# Reshaping a minibinder against a MobA-like NTP transferase domain

The starting design is a 93-residue minibinder that lays a helix and a strand against a MobA-like NTP transferase domain-containing protein from Gammaproteobacteria. Nothing here was measured: all structures and outcomes are computed predictions.

Target: MASLSQLVALVLAAGSSRRFGSDKRLARLSDGRTLLAASFENAHNVFFDVRVVLRLEDEPSHLGLPTDGKVVRSTRSGEGMAHSLAAGVSAVLDSNALAIAVLLGDMPRIDSATLRALARLSTADNIVVPSQNGKRGHPVIFGRNFWPELLVLQGDTGARDLLLRHPHHVIEVAVPDAGIHLDIDHPDRLEQ

Starting binder: MTFDLKALYSGFSEEEKEERDKALVKLAKRIRSKKGADKDEITIHLLGEDGDYGVRIPYSPELKKDVEEQLKEEKNPAAKKFLEEVLEELDKQ

Backbone model:
Amino acid sequence: MASLSQLVALVLAAGSSRRFGSDKRLARLSDGRTLLAASFENAHNVFFDVRVVLRLEDEPSHLGLPTDGKVVRSTRSGEGMAHSLAAGVSAVLDSNALAIAVLLGDMPRIDSATLRALARLSTADNIVVPSQNGKRGHPVIFGRNFWPELLVLQGDTGARDLLLRHPHHVIEVAVPDAGIHLDIDHPDRLEQ
Amino acid sequence: MTFDLKALYSGFSEEEKEERDKALVKLAKRIRSKKGADKDEITIHLLGEDGDYGVRIPYSPELKKDVEEQLKEEKNPAAKKFLEEVLEELDKQ
Repeated sequence: MASLSQLVALVLAAGSSRRFGSDKRLARLSDGRTLLAASFENAHNVFFDVRVVLRLEDEPSHLGLPTDGKVVRSTRSGEGMAHSLAAGVSAVLDSNALAIAVLLGDMPRIDSATLRALARLSTADNIVVPSQNGKRGHPVIFGRNFWPELLVLQGDTGARDLLLRHPHHVIEVAVPDAGIHLDIDHPDRLEQ
Repeated sequence: MTFDLKALYSGFSEEEKEERDKALVKLAKRIRSKKGADKDEITIHLLGEDGDYGVRIPYSPELKKDVEEQLKEEKNPAAKKFLEEVLEELDKQ
């Protein structure tokens, strides 16, 4: 079993905001935090090593992120989430981490209890995924043995396809946390 | 099929819950290495740090034997208690 010191959390935040109408990473939740800062902070409250994947032109402080945070630059962010994920995994290949937790930068309401439950079950040889009411959600924690496949994913469904290829290595964790499904893709959801 | 073990752990320390979870992960790995593991699943409901969660593991016709073999190897009291409770739930089926 991986301890928290053997996990890296990767927050994917280089994607577009096409449906949102503006840069959604800067939109503010009712508590005053930017969407991205809230999502990052949720990871940082649980995981010791948190990396954020940003576009080349992004300034972390302008997004509400700490100036001493670990940033990974995605040079191909316009080519989908798979390239951002591969960039993040590439950045941690030289680490001693046994698993990588993949979080989205637009999901600010995932409970710390959910993150800790997933982390407790992680190993280098498994994939841990939350579900609520029979529906899988985020984040997904990929053991190191699956990182070579993460590096070569294509398209926006590639990580899901990886889970389908390895059903016997997936540990599904049923949690009472609707936040695992709640991505903020429209301004209406900022109040939720 | 669902096994509700939450009450068992209401007094466990976080270290004891970690040993339970190690035993659960080891069991899942033992089952998936078996030929004939199938699409049926068991959900085991557990108490975590700030609430409950369920872990889904594959069902196998030899699940009881796998749990018994792991129990013989297990030395940690919290992990043994978890495996014994899984056996009790299996015997109800």

The binder's third strand pairs with a target strand, Gly54 and Arg56 making backbone hydrogen bonds to target Ala174 and Glu172. Arg56 also forms a salt bridge with that glutamate, while Tyr53 rests on target Ala117 and Val173. Along the binder's first helix, Glu14 and Asp21 pair with target Arg120, Val25 covers target Met1 and Leu121, and Arg32 reaches target Asp125 and His168.

Mutations are always in the binder, and each candidate is compared with the parent sequence, the best design so far. Met1, Ala2 and all residues numbered above 100 belong to the target.

## 1. Asp21Asn + Gly54Ala + Val55Glu

Asp21Asn + Gly54Ala + Val55Glu is predicted to weaken binding greatly, and the binder can no longer be placed reliably. Asparagine lacks the charge that paired with target Arg120, alanine adds bulk at the strand pairing, and glutamate brings a charge near hydrophobic target Leu121 and Ile171. Any of these could be responsible.

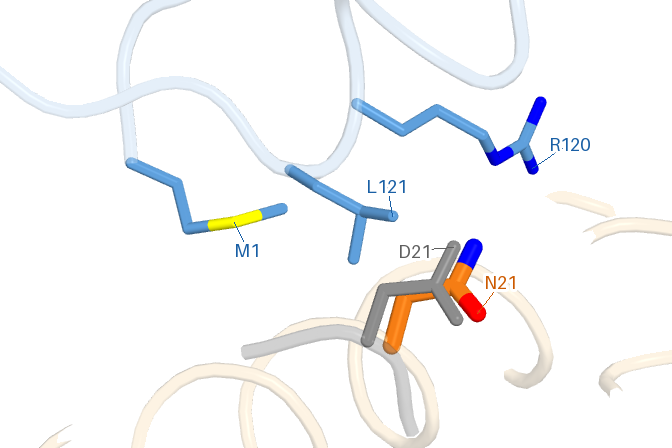
Asp21Asn laid onto the parent's pose near target Met1, Arg120 and Leu121, with the old side chain gray, the new one orange and target residues blue. Only one of the repeated predictions is pictured each time, with dashes for its possible hydrogen bonds; a bond that most other predictions lack is treated as absent in the text.

## 2. Lys22Leu + Val25Trp + Arg56Asn

Lys22Leu + Val25Trp + Arg56Asn gives a large predicted loss, with no dependable binding mode. Lys22 and Val25 both lay against target Met1, and tryptophan may be too big for the valine's place beside Leu121. Asparagine also cannot reproduce the salt bridge to target Glu172.

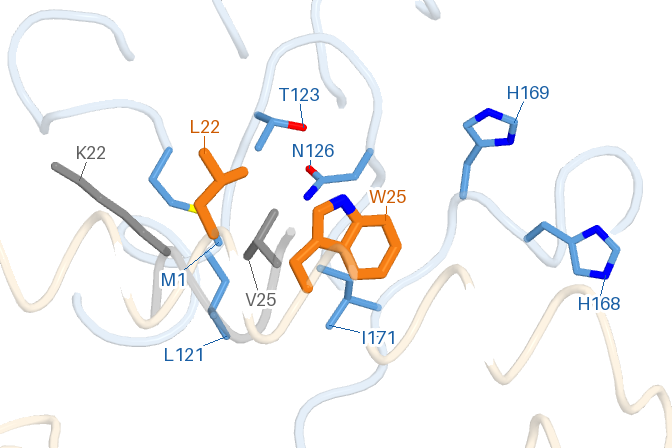
Val25Trp and Lys22Leu, with target residues including Met1, Leu121 and Ile171.

## 3. Leu24Gln + Arg32Lys + Asp50Thr

With Leu24Gln + Arg32Lys + Asp50Thr, predicted binding is reduced, and the binder sits differently. Lys32 keeps the charge but not the arginine's contacts with target Asp125, His168 and His169. Thr50 still meets target Ala113 but loses the salt bridge to Arg116, and Gln24 gives up a glancing contact with Leu121.

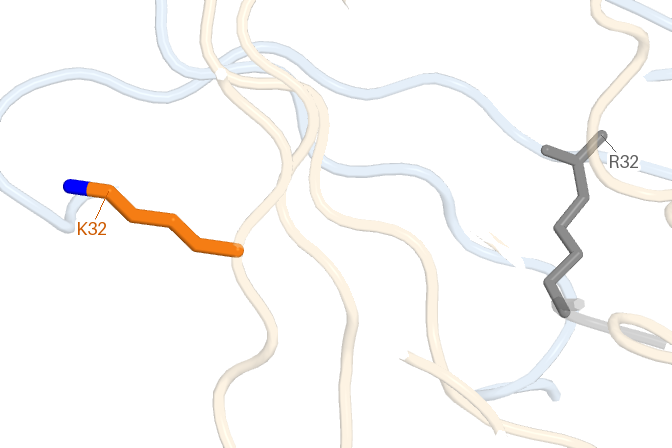
Arg32Lys, with the old binder laid onto the new pose and no target residue near enough to draw.

## 4. Arg32Met + Leu47Glu + Ser60Thr

Arg32Met + Leu47Glu + Ser60Thr is computed to be favorable and becomes the parent sequence. Met32 forgoes the salt bridge to target Asp125, but lies against His168 and Ile171 and has a backbone hydrogen bond to His168. Positions 47 and 60 make no lasting target contact, so the methionine's nonpolar packing is a plausible, though unisolated, explanation.

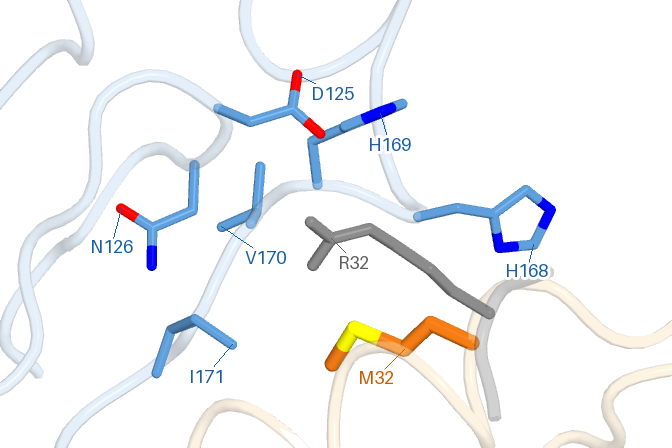
Arg32Met beside target Asp125, His168, Ile171 and their neighbors.

## 5. Lys17Arg + Val55Phe + Arg56Gly

Lys17Arg + Val55Phe + Arg56Gly is predicted to impair binding severely, leaving the binder's position uncertain. In the parent sequence, Lys17 has a backbone hydrogen bond to target Arg120, and Val55 sits against Leu121. Phenylalanine may crowd that spot, while glycine removes the side chain that paired with target Glu172 and probably loosens the strand.

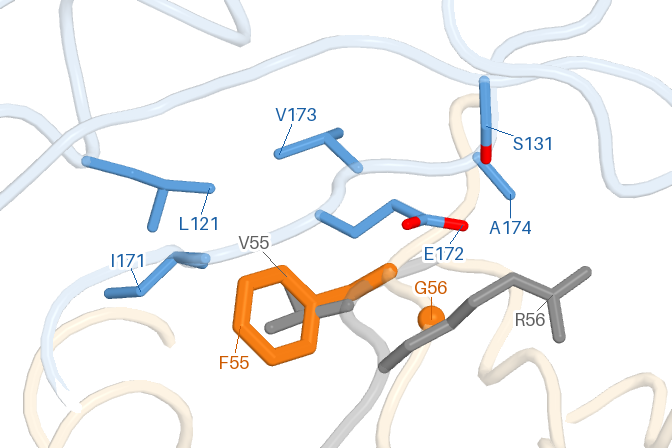
Val55Phe and Arg56Gly near target Leu121 and the strand from Ile171 to Ala174.

## 6. Lys17Asp + Gly54Phe + Arg56Trp

Lys17Asp + Gly54Phe + Arg56Trp is computed to be strongly unfavorable, and no convincing complex emerges. Both residues that hydrogen-bonded to the target strand now carry large rings. These may obstruct the pairing, and target Glu172 loses its charged partner.

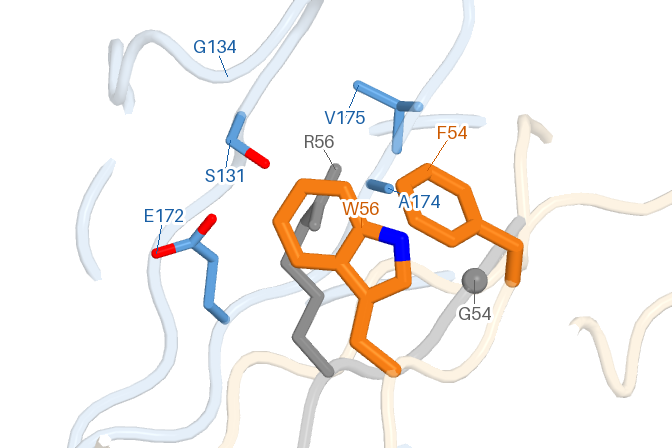
Arg56Trp and Gly54Phe laid onto the parent's pose, near target Glu172, Ala174 and Val175.

## 7. Lys22His + Leu63Phe + Lys75Thr

Lys22His + Leu63Phe + Lys75Thr is predicted to strengthen binding, and all three mutations are carried forward. His22 only grazes target Met1 in this model, where lysine made fuller contact, and the other two positions stay off the interface. Elsewhere, binder Glu18 settles against target Arg120 and Glu49 against Ala113, while Asp50 loses its salt bridge to Arg116. The mutated residues' own contacts do not explain the gain.

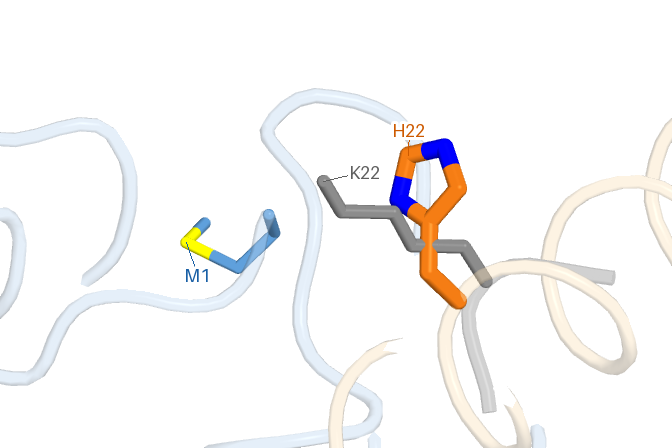
Lys22His next to target Met1.

## 8. Glu18Asn + Glu49Leu + Asp52Asn

After Glu18Asn + Glu49Leu + Asp52Asn, predicted binding is essentially unchanged, so the parent sequence stays. Asn18 hydrogen-bonds to target Arg120, Asn52 remains peripheral, and Val55 slips off Leu121. Leu49 loses the glutamate's contacts with target Ala113 and Arg116, but binder Asp50 takes over the Arg116 salt bridge, which may compensate.

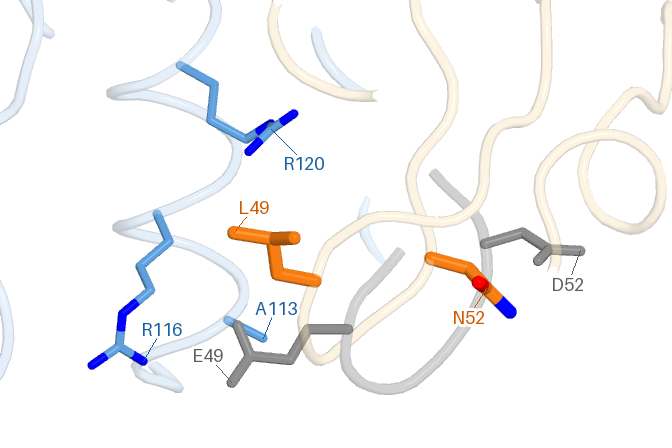
Glu49Leu and Asp52Asn, with target Ala113, Arg116 and Arg120.

## 9. Met32Glu

Met32Glu alone yields a predicted gain and joins the parent sequence. The glutamate leaves target Ile171 but stays against His168 and hydrogen-bonds to it, while binder Val25 picks up the Ile171 contact. The credit here belongs to one mutation, probably because a carboxylate makes a good polar partner for histidine.

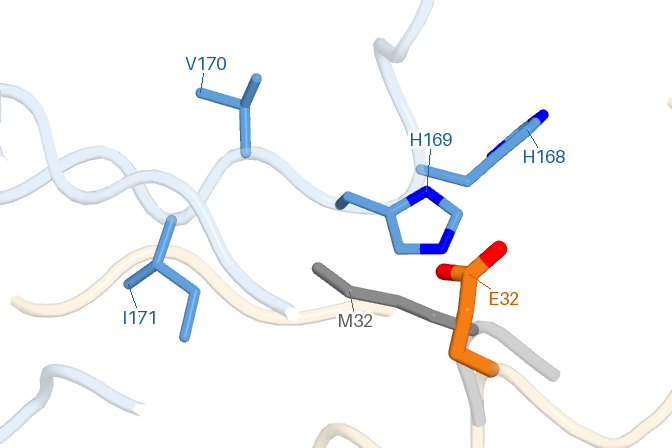
Met32Glu beside target His168 through Ile171.

## 10. Lys29Leu + Glu32Phe + Glu49Lys

For Lys29Leu + Glu32Phe + Glu49Lys, predicted binding is sharply reduced. Phe32 still touches target His168 but has no hydrogen bond to it, and Leu29 loses a faint contact with Asp125. Lys49 leaves target Ala113 and Arg116, plausibly repelled by the arginine. Binder Asp50 pairs with Arg116 again, without rescuing the candidate.

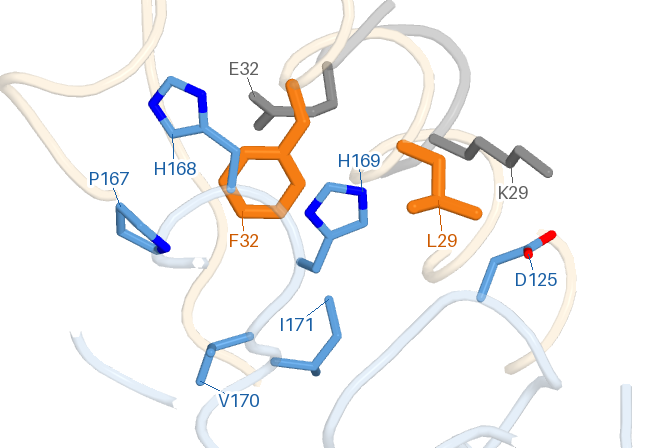
Glu32Phe and Lys29Leu near target Asp125 and the segment around His168.

## 11. Glu18Leu + Glu49Arg + Tyr53Phe

Glu18Leu + Glu49Arg + Tyr53Phe brings a large predicted loss. Phe53 keeps the ring on target Ala117 and Val173 but, lacking the hydroxyl, loses the hydrogen bond to Arg120. Leu18 and Asp21 also engage Arg120 less closely, and Arg49 puts a positive charge beside target Arg116. The basic face of this target helix seems poorly matched, even with Asp50 bridging to Arg116.

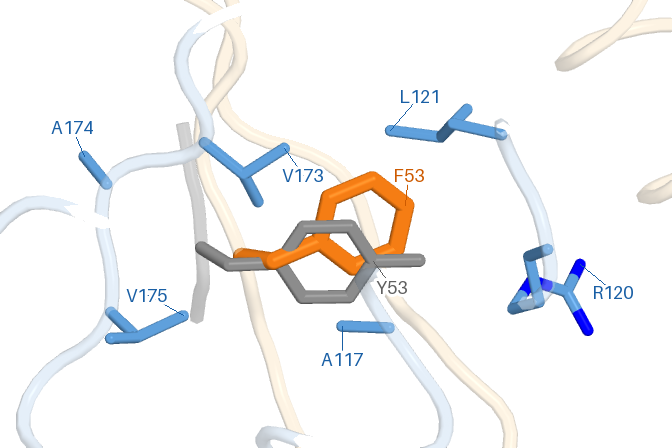
Tyr53Phe among target residues including Ala117, Arg120 and Val173.

## 12. Val25Ile + Glu32Arg + Asp52Phe

Val25Ile + Glu32Arg + Asp52Phe is computed to be unfavorable. Ile25 adds target Met1 to its contacts with Leu121 and Ile171, and Phe52 merely brushes Ala174 and Pro176. Arg32 bonds to the backbone of target His168, replacing the glutamate's hydrogen bond. This fits a preference for glutamate, though the other mutations may contribute.

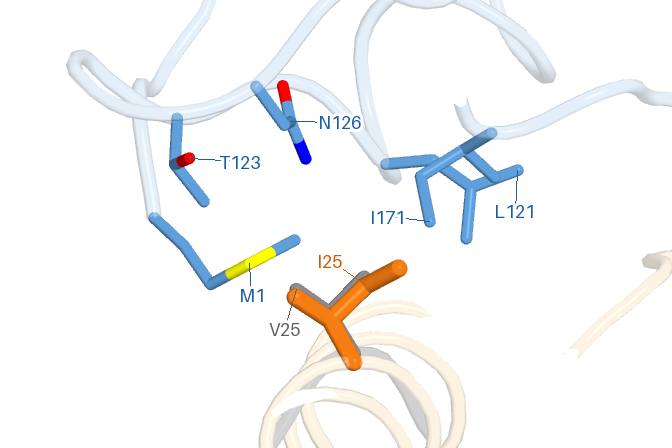
Val25Ile, with target Met1, Leu121 and Ile171 among its neighbors.

## 13. His22Tyr + Asp52Glu + Arg56Asp

His22Tyr + Asp52Glu + Arg56Asp is predicted to weaken binding drastically, and the model finds no trustworthy placement. His22 lay against target Met1, and Asp52 only skimmed Pro176. The likeliest cause is the charge reversal at 56, which would set an acid opposite target Glu172.

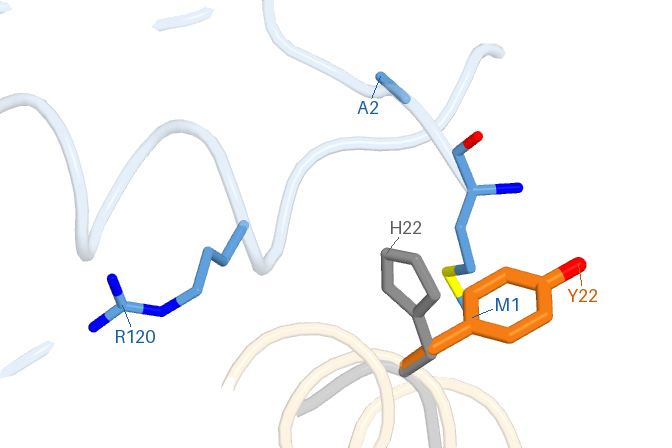
His22Tyr laid onto the parent's pose, with target Met1, Ala2 and Arg120.

## 14. Asp21Glu + Glu49Asp + Tyr53Trp

Asp21Glu + Glu49Asp + Tyr53Trp is computed to be highly unfavorable, although each residue keeps its chemical class. Glu21 preserves the salt bridge to target Arg120, but the shorter Asp49 loses Ala113 and Arg116. Trp53 extends onto target Leu121 and drops the Arg120 hydrogen bond. The binder shifts, taking Glu18 off Arg120 and Asp50 off Ala113, so length and shape appear to matter along with charge.

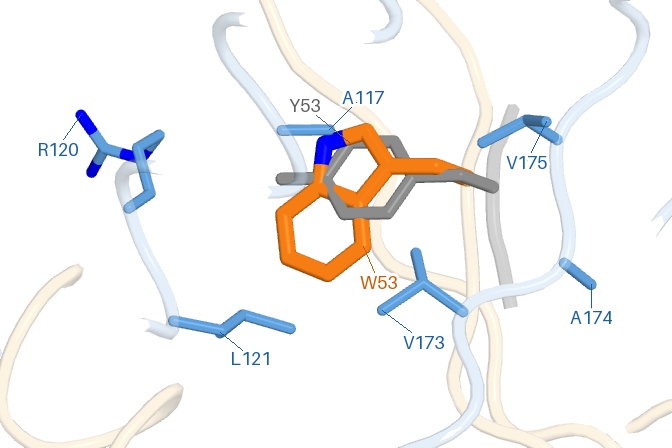
Tyr53Trp near target Ala117, Arg120, Leu121 and Val173.

## 15. Lys17Gln + His22Asp + Tyr53Val

With Lys17Gln + His22Asp + Tyr53Val, predicted binding is greatly reduced. Positions 17 and 22 keep their contacts, but Val53 holds only target Val173, losing Ala117 and Arg120. Binder Glu18 and Asp21 also lose their packing against Arg120, and Val25 against Ile171. Valine is probably too short to span the target's helix and strand.

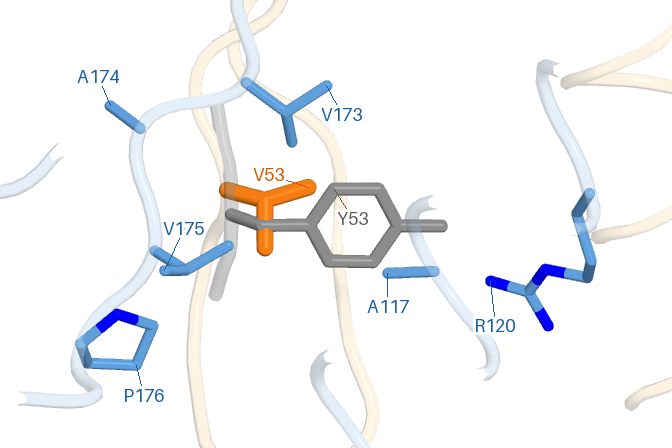
Tyr53Val, with target Ala117, Arg120 and Val173 through Pro176.

## 16. Lys17Arg + Asp52Leu + Tyr53Leu

Lys17Arg + Asp52Leu + Tyr53Leu is predicted to impair binding. Leu53 reaches target Ala117, Val173 and Val175, which may soften the loss, but offers Arg120 no hydrogen bond. Arg17 brings a like charge near that arginine, while Leu52 stays marginal. Binder Glu32 switches its hydrogen bond from target His168 to His169, so the changes extend beyond the mutated sites.

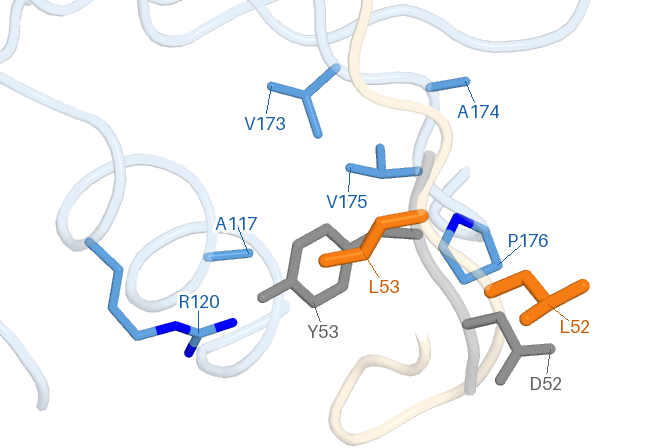
Tyr53Leu and Asp52Leu near target Ala117, Arg120, Val173 and Val175.

## 17. His22Asp + Glu32His + Gly54Val

His22Asp + Glu32His + Gly54Val produces a large predicted loss. Asp22 leaves target Met1, and His32 lies against His168 and His169 without the glutamate's hydrogen bond. Val54 retains the backbone bond to target Ala174, yet Val55 comes off Leu121 and Glu49 off Ala113. A side chain at 54 may disturb the strand's seating even when that bond survives.

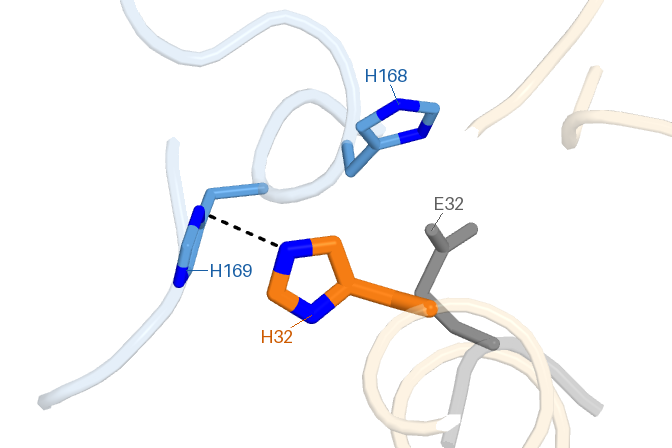
Glu32His beside target His168 and His169.

## The resulting design

The best design is candidate 9, carrying Lys22His + Arg32Glu + Leu47Glu + Ser60Thr + Leu63Phe + Lys75Thr relative to the start. Its predicted binding is greatly improved, and its interface is modelled with confidence.

Final binder: MTFDLKALYSGFSEEEKEERDHALVKLAKRIESKKGADKDEITIHLEGEDGDYGVRIPYTPEFKKDVEEQLKEETNPAAKKFLEEVLEELDKQ

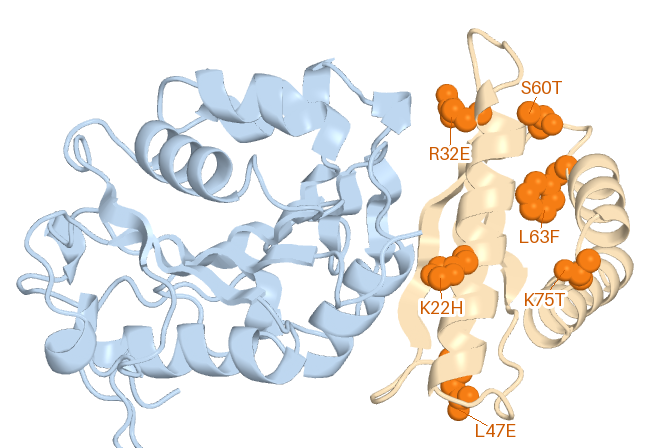
The final complex, with the target pale blue, the binder pale orange and side chains that differ from the start as orange spheres.

## What this target wants

The predictions favor a binder strand paired with target Glu172 through Ala174, with glycine at 54, a modest hydrophobe such as valine at 55, and arginine at 56. They favor tyrosine at 53, whose ring covers target Ala117 and Val173 while its hydroxyl can reach Arg120. Every candidate altering these positions is predicted to bind less well, though each carries other mutations too.

Around that strand, the predictions favor an acid at binder position 21 for target Arg120, an acid at 49 or 50 within reach of Arg116, and a compact hydrophobe at 25 for Leu121 and Ile171. Glutamate over methionine at 32, facing target His168, is the only preference isolated by a single mutation. They argue against added bulk at 54 and 55, removing or reversing the charge at 56, and placing positive side chains beside target Arg116 and Arg120.